The target is an ApeI dehydratase-like domain-containing protein from Magnetospirillum gryphiswaldense.

Target sequence: MIEPTLINSRAMDGGIALDLYLDPDLLWFQGHFPHLPLLPGVVQLDWALLLAGRHLGLAAQYTDRFQVKYKAGLFPGDQVTLVLRHDRAKGRLGFEYRRDGALCSNGSLAVAS

Starting minibinder sequence: SLKEEIEKLESLLKFVEMIEKKSPKIEYDEEEDEVTVTLTADSKKKEYSDEEMEKIKKAILLAFGSYSIEDYIDFLKKALEDMKEELKEEEEQ

Modelled complex:
């Protein structure tokens, strides 16, 4: 299991909000990871691109141009909201991960043109 | 399917290897307890003082879930190896 469980989705102005469950059985939480049951920040980027492809029709491609801020960890069993916004004029995907309304991480990535 | 998951992890591994090669800028704000990771076309490897390395270790841990980017790459490679072995066993049934 390498993807989050989608609980719900809702349209937002300029994007979409996805309610996700971080199943404790996700690969990213297994014990061979260095004893930190923390969702890796790079997986957070990967999921933002993946889900933007599925829900916004964005051609998801890895990029060498991004900025991400991490404020709080995401843990096994968490319910989180991923907000995705595509700025077509600037060619950027913006994302936020929130738990109980509190910002956990946010960032932007250059996306293909 | 297990084959599709292998392909997704292979793509993620290439992404993390690119990040490691280009050496992102990593900043830790002690007052806000916030890590900023920035990768740009002009990113270059930076040498860090011992004090900076201690802060960078925390930032790498938060950003990659590992003690170093290299350790995380090794984790992904091992996970892929295990999944490919599992696929072989399924195909032999």

Every gain, loss and neutral effect described here is a computational estimate, and the structures are likewise computed rather than measured.

Binder Val35 in strand 2 pairs with the backbone of target Tyr70, while Ala63 in helix 2 touches Tyr70 and forms backbone hydrogen bonds with target Gly41 and Val42. What does Val35Phe/Ala63Gln do?

Prediction: The variant is tolerated, and the starting design remains the current lead. Gln63 adds a hydrogen bond to Tyr70, but position 35 stops packing against it. The backbone bonds survive, and the side-chain changes may cancel out.

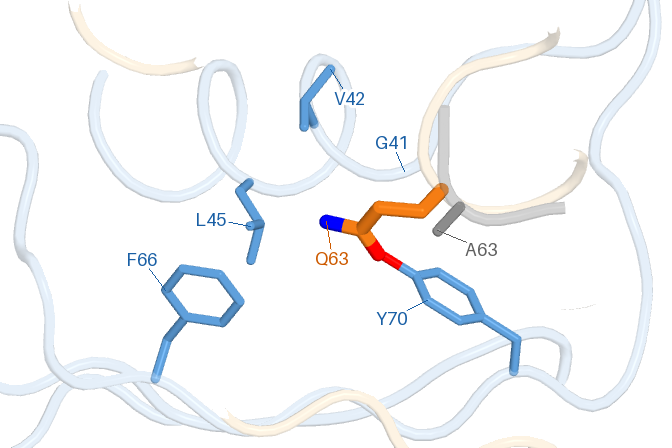
Ala63Gln, with the old side chain gray, the new one orange, and target residues including Gly41, Val42 and Tyr70 blue. The close-ups each come from a single predicted structure, whose polar contacts are dashed; the text goes by what most predictions agree on, which may be fewer bonds.

Lys22 in binder helix 1 forms a salt bridge with target Asp64. How does Lys22Ser fare?

Prediction: It destabilizes the modelled complex, so Lys22 stays. Serine makes no lasting target contact, probably because it has neither the reach nor the charge to engage Asp64.

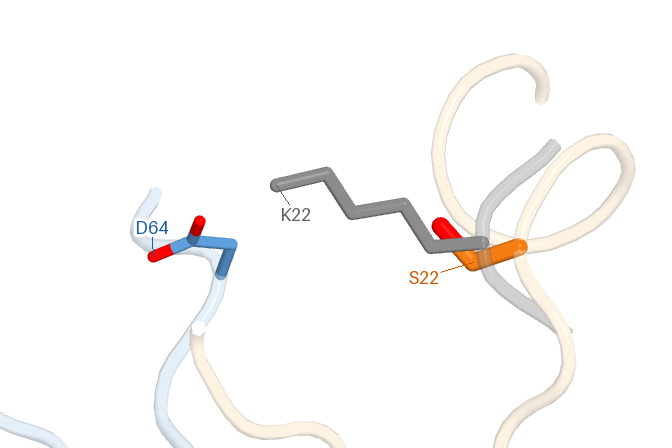
Lys22Ser beside target Asp64.

Tyr72 in binder helix 3 rests against target Pro40 and Val42. What follows from Tyr72Phe?

Prediction: The replacement is advantageous and enters the current lead. Phe72 keeps those contacts and adds target Trp28. Removing the hydroxyl probably lets the ring settle better into this nonpolar patch.

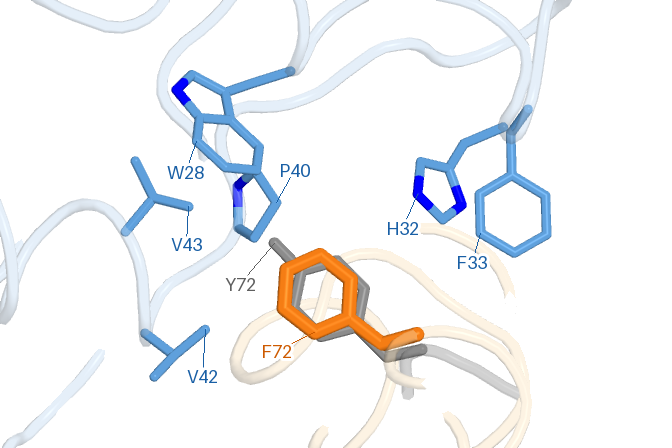
Tyr72Phe among target Trp28, Pro40 and Val42.

Binder Glu5 in helix 1 touches target Ile2, Phe72 meets Trp28, Pro40 and Val42, and nearby Phe75 meets Leu27, Trp28, Gln30 and His32. What about Glu5Lys/Phe72Leu/Phe75Trp?

Prediction: The combination is tolerated but not kept. Lys5 retains Ile2, Leu72 only grazes Val42, and Trp75 exchanges Gln30 for target Phe33. The larger ring may compensate for packing lost at position 72.

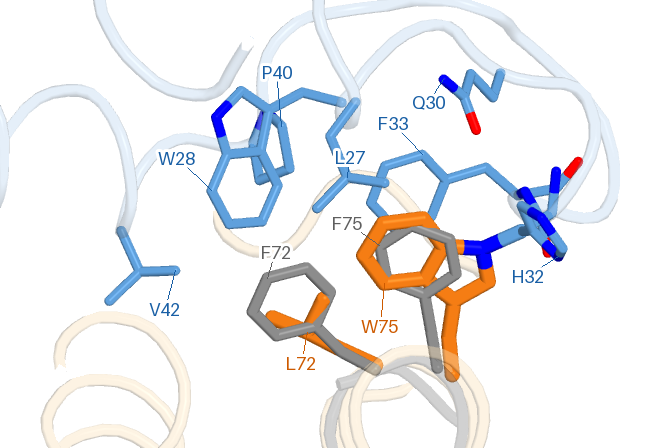
Phe75Trp and Phe72Leu with target Leu27, Trp28, His32 and Val42.

Binder Leu61 in helix 2 contacts target Phe33 and Leu38, loop residue Tyr67 also meets Phe33, and Phe72 reaches Trp28. How does Leu61Val/Tyr67Pro/Phe72Tyr compare?

Prediction: This variant is damaging. Pro67 still meets Phe33, but Val61 merely brushes Leu38 and Tyr72 loses Trp28. The restored hydroxyl probably contributes, given the earlier result at position 72 alone.

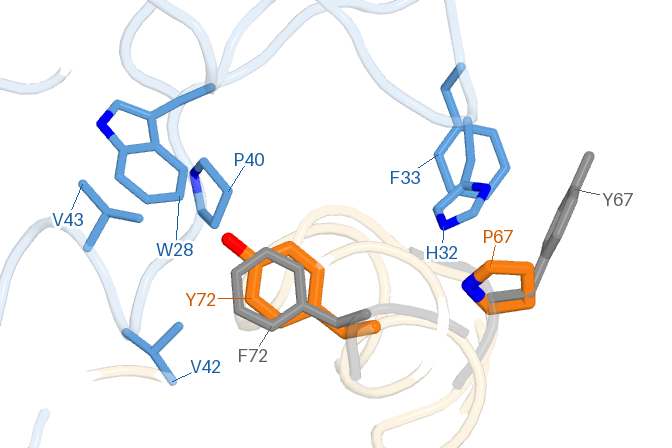
Phe72Tyr and Tyr67Pro near target Trp28, Phe33 and Pro40.

Binder Val37 in strand 2 pairs with target Val68 and leans on Tyr70, while loop residue Ala41 skims target Asp64 and Arg65. What does Val37Ser/Ala41Leu do?

Prediction: The pair is expected to destabilize the complex. Leu41 contacts target Asp64 and Phe66, Ser37 now pairs with Tyr70, and binder Leu39 pairs with Val68. The strand appears to slip, which may explain why binder Phe15 and Val16 lose target Val42.

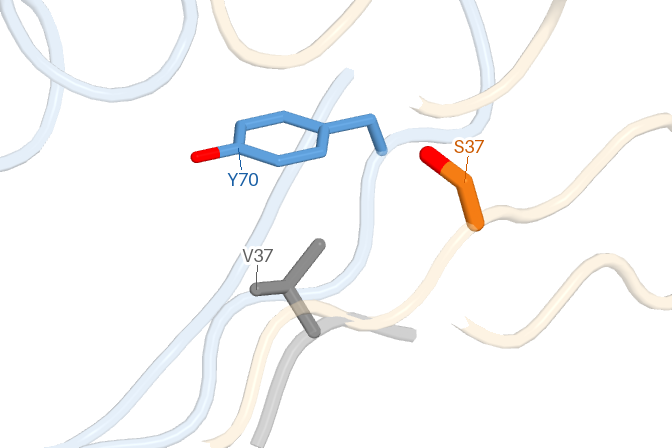
Val37Ser by target Tyr70, with the old binder laid onto the new pose.

Binder Phe75 lies against target Leu27, Trp28, Gln30 and His32. What happens with Phe75Lys?

Prediction: The change is neutral and is not retained. Lys75 contacts target His32 and Phe33, while binder Leu61 and Leu62 lose packing. The contacts do not explain why this costs so little.

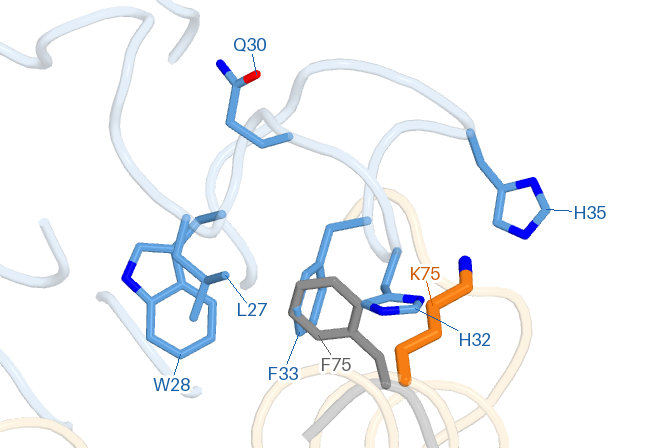
Phe75Lys with target Leu27, Trp28, His32 and Phe33.

Binder Glu34 in strand 2 touches target Lys69 and forms a salt bridge with Lys71, while Phe75 covers the Leu27 patch. How does Glu34Pro/Phe75Leu fare?

Prediction: It is damaging. Binder Pro34 touches Lys71 without a salt bridge, Leu75 shifts to the target's Phe33 and Pro34, and binder Val35 loses its pairing with target Tyr70. Proline suits strands poorly and is the likelier cause.

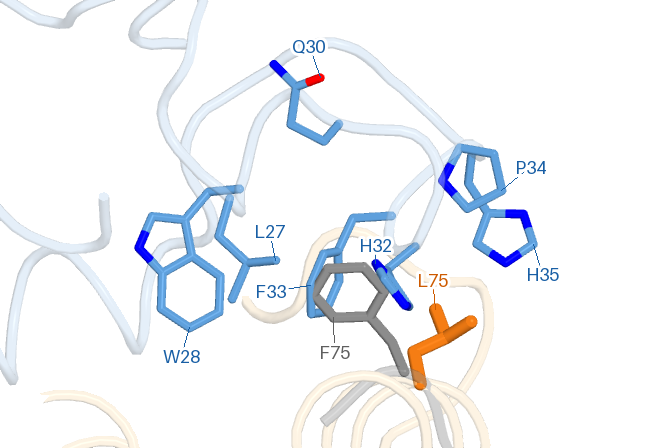
Phe75Leu near target Leu27, Phe33 and Pro34.

Phe15 in binder helix 1 nestles among target Val42, Leu45, Tyr62 and Phe66. Binder Tyr67 meets Phe33, and Phe72 meets Trp28, Pro40 and Val42. What does Phe15Ala/Tyr67Leu/Phe72His do?

Prediction: It greatly destabilizes the modelled complex. Ala15 keeps only Tyr62, Leu67 hardly reaches Phe33, and His72 loses Trp28. Thinning several hydrophobic contacts at once probably accounts for the large effect.

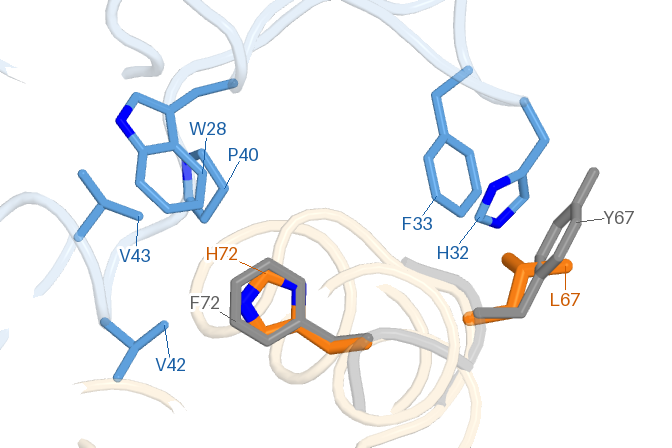
Phe72His and Tyr67Leu with target Trp28, Phe33 and Val42.

Lys8 in binder helix 1 touches target Ile2 and forms a salt bridge with Glu3, but lies near positively charged Arg54. Binder loop residue Ser66 skims target His32 and Phe33, and Met83 in helix 3 has no steady contact. What about Lys8His/Ser66Ile/Met83Leu?

Prediction: These replacements are tolerated but not adopted. His8 meets target Ile2 and Leu50 and hydrogen-bonds to Asp46, Ile66 packs against His32 and Phe33, and Leu83 stays unengaged. Losing the backbone bond from binder Leu62 to target Gly41 may offset the gains.

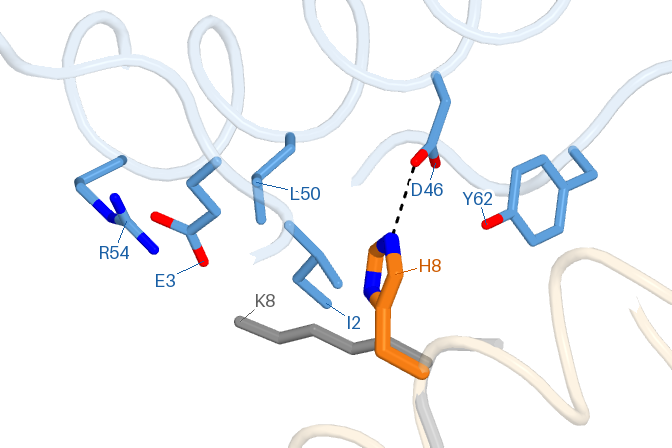
Lys8His among target Ile2, Glu3, Asp46 and Arg54.

Binder Glu5 touches target Ile2, Leu12 in the same helix meets Trp28 and Asp46, and Tyr67 meets Phe33. What follows from Glu5Leu/Leu12Trp/Tyr67Arg?

Prediction: The variant is damaging. Leu5 keeps Ile2 and Trp12 adds target Val42, Val43 and Tyr62, but Arg67 nearly leaves Phe33. That loss, or crowding by tryptophan, may outweigh the added contacts.

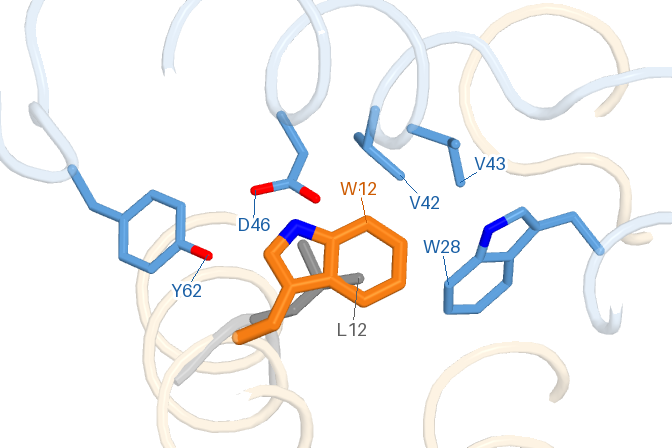
Leu12Trp with target Trp28, Val42, Asp46 and Tyr62.

In binder strand 2, Val35 pairs with target Tyr70 and Thr38 hydrogen-bonds to Gln67. How does Val35Asp/Thr38Ile compare?

Prediction: A less stable complex is expected. Asp35 only grazes target Tyr70 and Lys71, while Ile38 touches Gln67 and Lys69 without the hydrogen bond. The strand pairing shifts, perhaps because aspartate suits neither a strand nor packing against an aromatic ring.

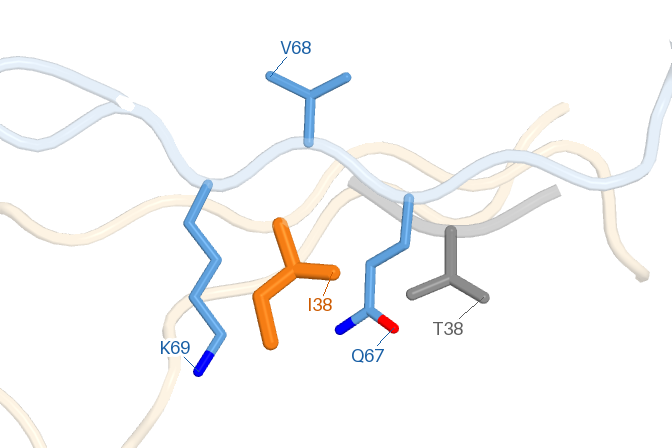
Thr38Ile near target Gln67 and Lys69, with the old binder laid onto the new pose.

Binder Lys22 pairs its charge with target Asp64. What does Lys22Arg do?

Prediction: Arginine is tolerated, though the current lead keeps lysine. The salt bridge persists, which, alongside the serine result, suggests that a long, positive side chain is what matters.

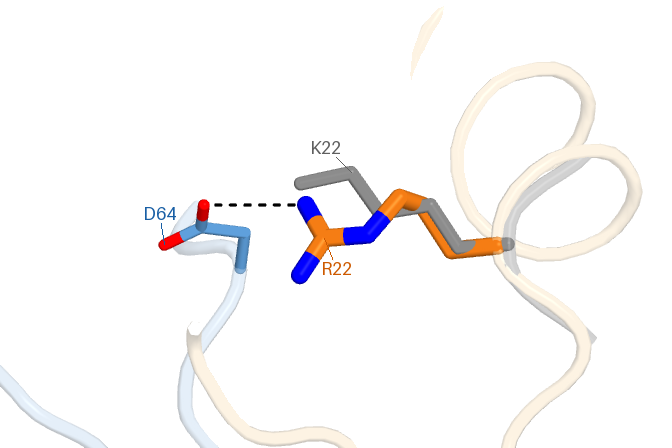
Lys22Arg beside target Asp64.

Asp82 in binder helix 3 has no lasting target contact. What about Asp82Glu?

Prediction: The effect is neutral, and Asp82 stays. Glutamate carries the same charge and also finds no partner, so the interface presumably changes little.

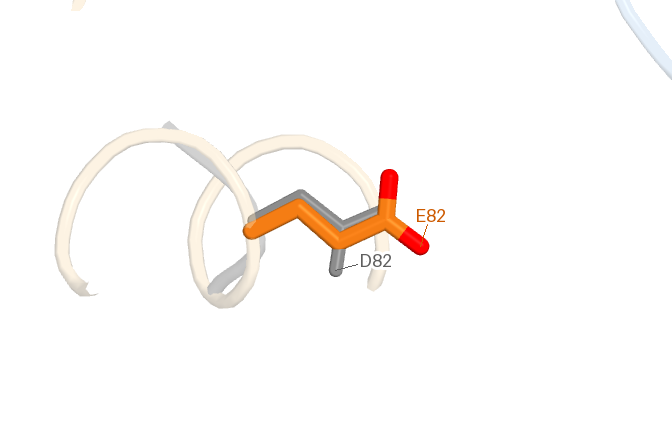
Asp82Glu, with no target residue near enough to be drawn.

Binder Lys8 sits by target Ile2, Glu3 and Arg54, and nearby Ser11 skims target Tyr62. Leu62 in binder helix 2 touches target Tyr70 and bonds to the Gly41 backbone. How does Lys8Leu/Ser11Asn/Leu62Met fare?

Prediction: The variant stabilizes the modelled complex and becomes the current lead. Leu8 contacts Ile2 and Glu3, Asn11 packs against Tyr62, and Met62 additionally reaches target Ala72. Closer packing and relief of repulsion from Arg54 may outweigh the lost Glu3 salt bridge, though no single replacement can be credited.

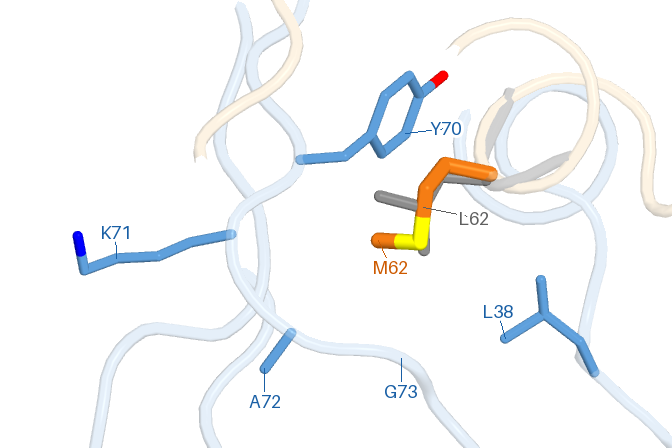
Leu62Met with target Leu38, Tyr70 and Ala72.

Val16 in binder helix 1 touches target Val42, Glu34 now forms a salt bridge with target Lys69, and loop residue Thr40 skims Asp64. What does Val16Trp/Glu34Trp/Thr40His do?

Prediction: It is severely damaging. Trp16 adds target Phe66, Trp34 spreads over Lys69, Lys71 and Leu103, and His40 remains marginal. The salt bridge disappears and binder Phe15 loses Val42, suggesting that the bulky rings disrupt existing interactions.

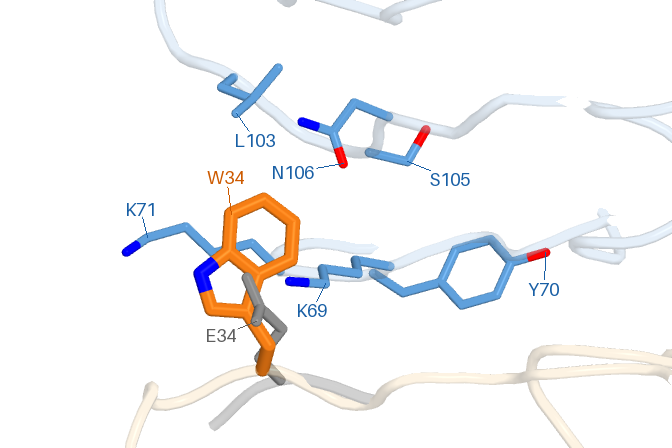
Glu34Trp near target Lys69, Lys71 and Leu103.

Binder Ile19 in helix 1 and Leu39 in strand 2 both touch target Phe66, and Leu39 also meets Asp64. What follows from Ile19Met/Leu39Asn?

Prediction: The pair is expected to destabilize the complex. Both retain Phe66, and Asn39 adds a hydrogen bond to the Asp64 backbone. Burying a polar amide beside Phe66 may cost more than that bond returns.

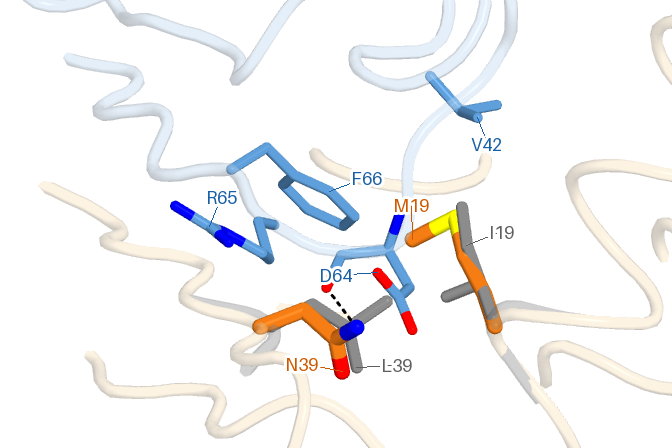
Leu39Asn and Ile19Met around target Asp64 and Phe66.

Leu9 in binder helix 1 contacts target Ile2, Leu27 and Trp28, Leu12 meets Trp28 and Asp46, and Thr38 hydrogen-bonds to Gln67. What about Leu9Met/Leu12Phe/Thr38Asn?

Prediction: The set is tolerated but not kept. Met9 preserves its contacts, Phe12 adds target Val42 and Val43, and Asn38 touches Gln67 without bonding. Binder Phe15 and Val16 lose Val42, so packing seems merely redistributed.

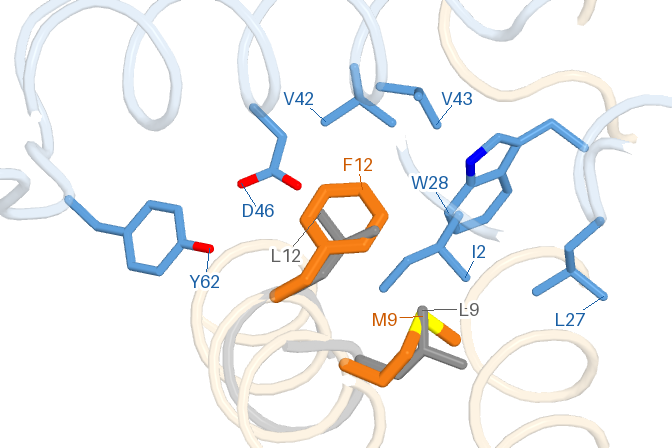
Leu12Phe and Leu9Met with target Ile2, Trp28 and Val42.

Binder Ala41, in the loop after strand 2, grazes target Asp64, while Glu90 in helix 3 has no steady partner. How does Ala41Pro/Glu90Leu compare?

Prediction: The variant is advantageous and becomes the current lead. Pro41 rests against target Asp64 and Arg65, and binder Thr40 gains a backbone bond to Asp64. Proline may stiffen the loop and extend the pairing, although Leu90, still without a contact, could contribute indirectly.

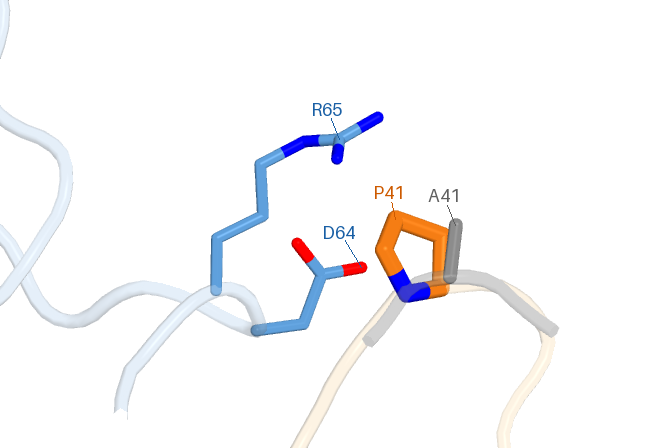
Ala41Pro beside target Asp64 and Arg65.

The best design overall carries Lys8Leu/Ser11Asn/Ala41Pro/Leu62Met/Tyr72Phe/Glu90Leu. It is predicted to be far better than the start, with a confidently modelled interface.

Final sequence: SLKEEIELLENLLKFVEMIEKKSPKIEYDEEEDEVTVTLTPDSKKKEYSDEEMEKIKKAILMAFGSYSIEDFIDFLKKALEDMKEELKELEEQ

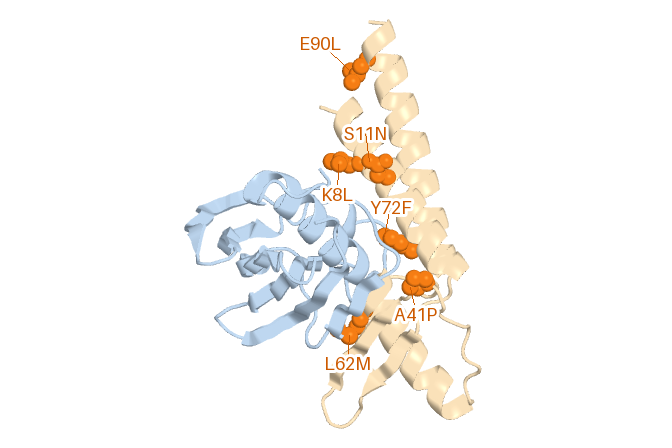
The final complex, with the target pale blue, the binder pale orange, and side chains that differ from the start as orange spheres.

The predictions favor a binder strand paired with target Phe66, Val68 and Tyr70 through nonpolar Leu39, Val37 and Val35, followed by a loop containing Pro41. They also favor hydrophobic packing around target Trp28, Val42 and Phe66, notably from binder Phe15 and Phe72, and backbone bonds from binder positions 62 and 63 to target Gly41. At the edges, the preferred binder has a long, positive residue at 22 facing Asp64, glutamate at 34 near the target's lysines, and an uncharged residue at 8. Position 75 is more forgiving.

The predictions argue against serine at 22 and tyrosine at 72. Less certainly, because these replacements came in combinations, they disfavor proline within the strand, polar residues at 35, 37 or 39, a small residue at 15, and tryptophan at 12, 16 or 34, even where it adds contacts.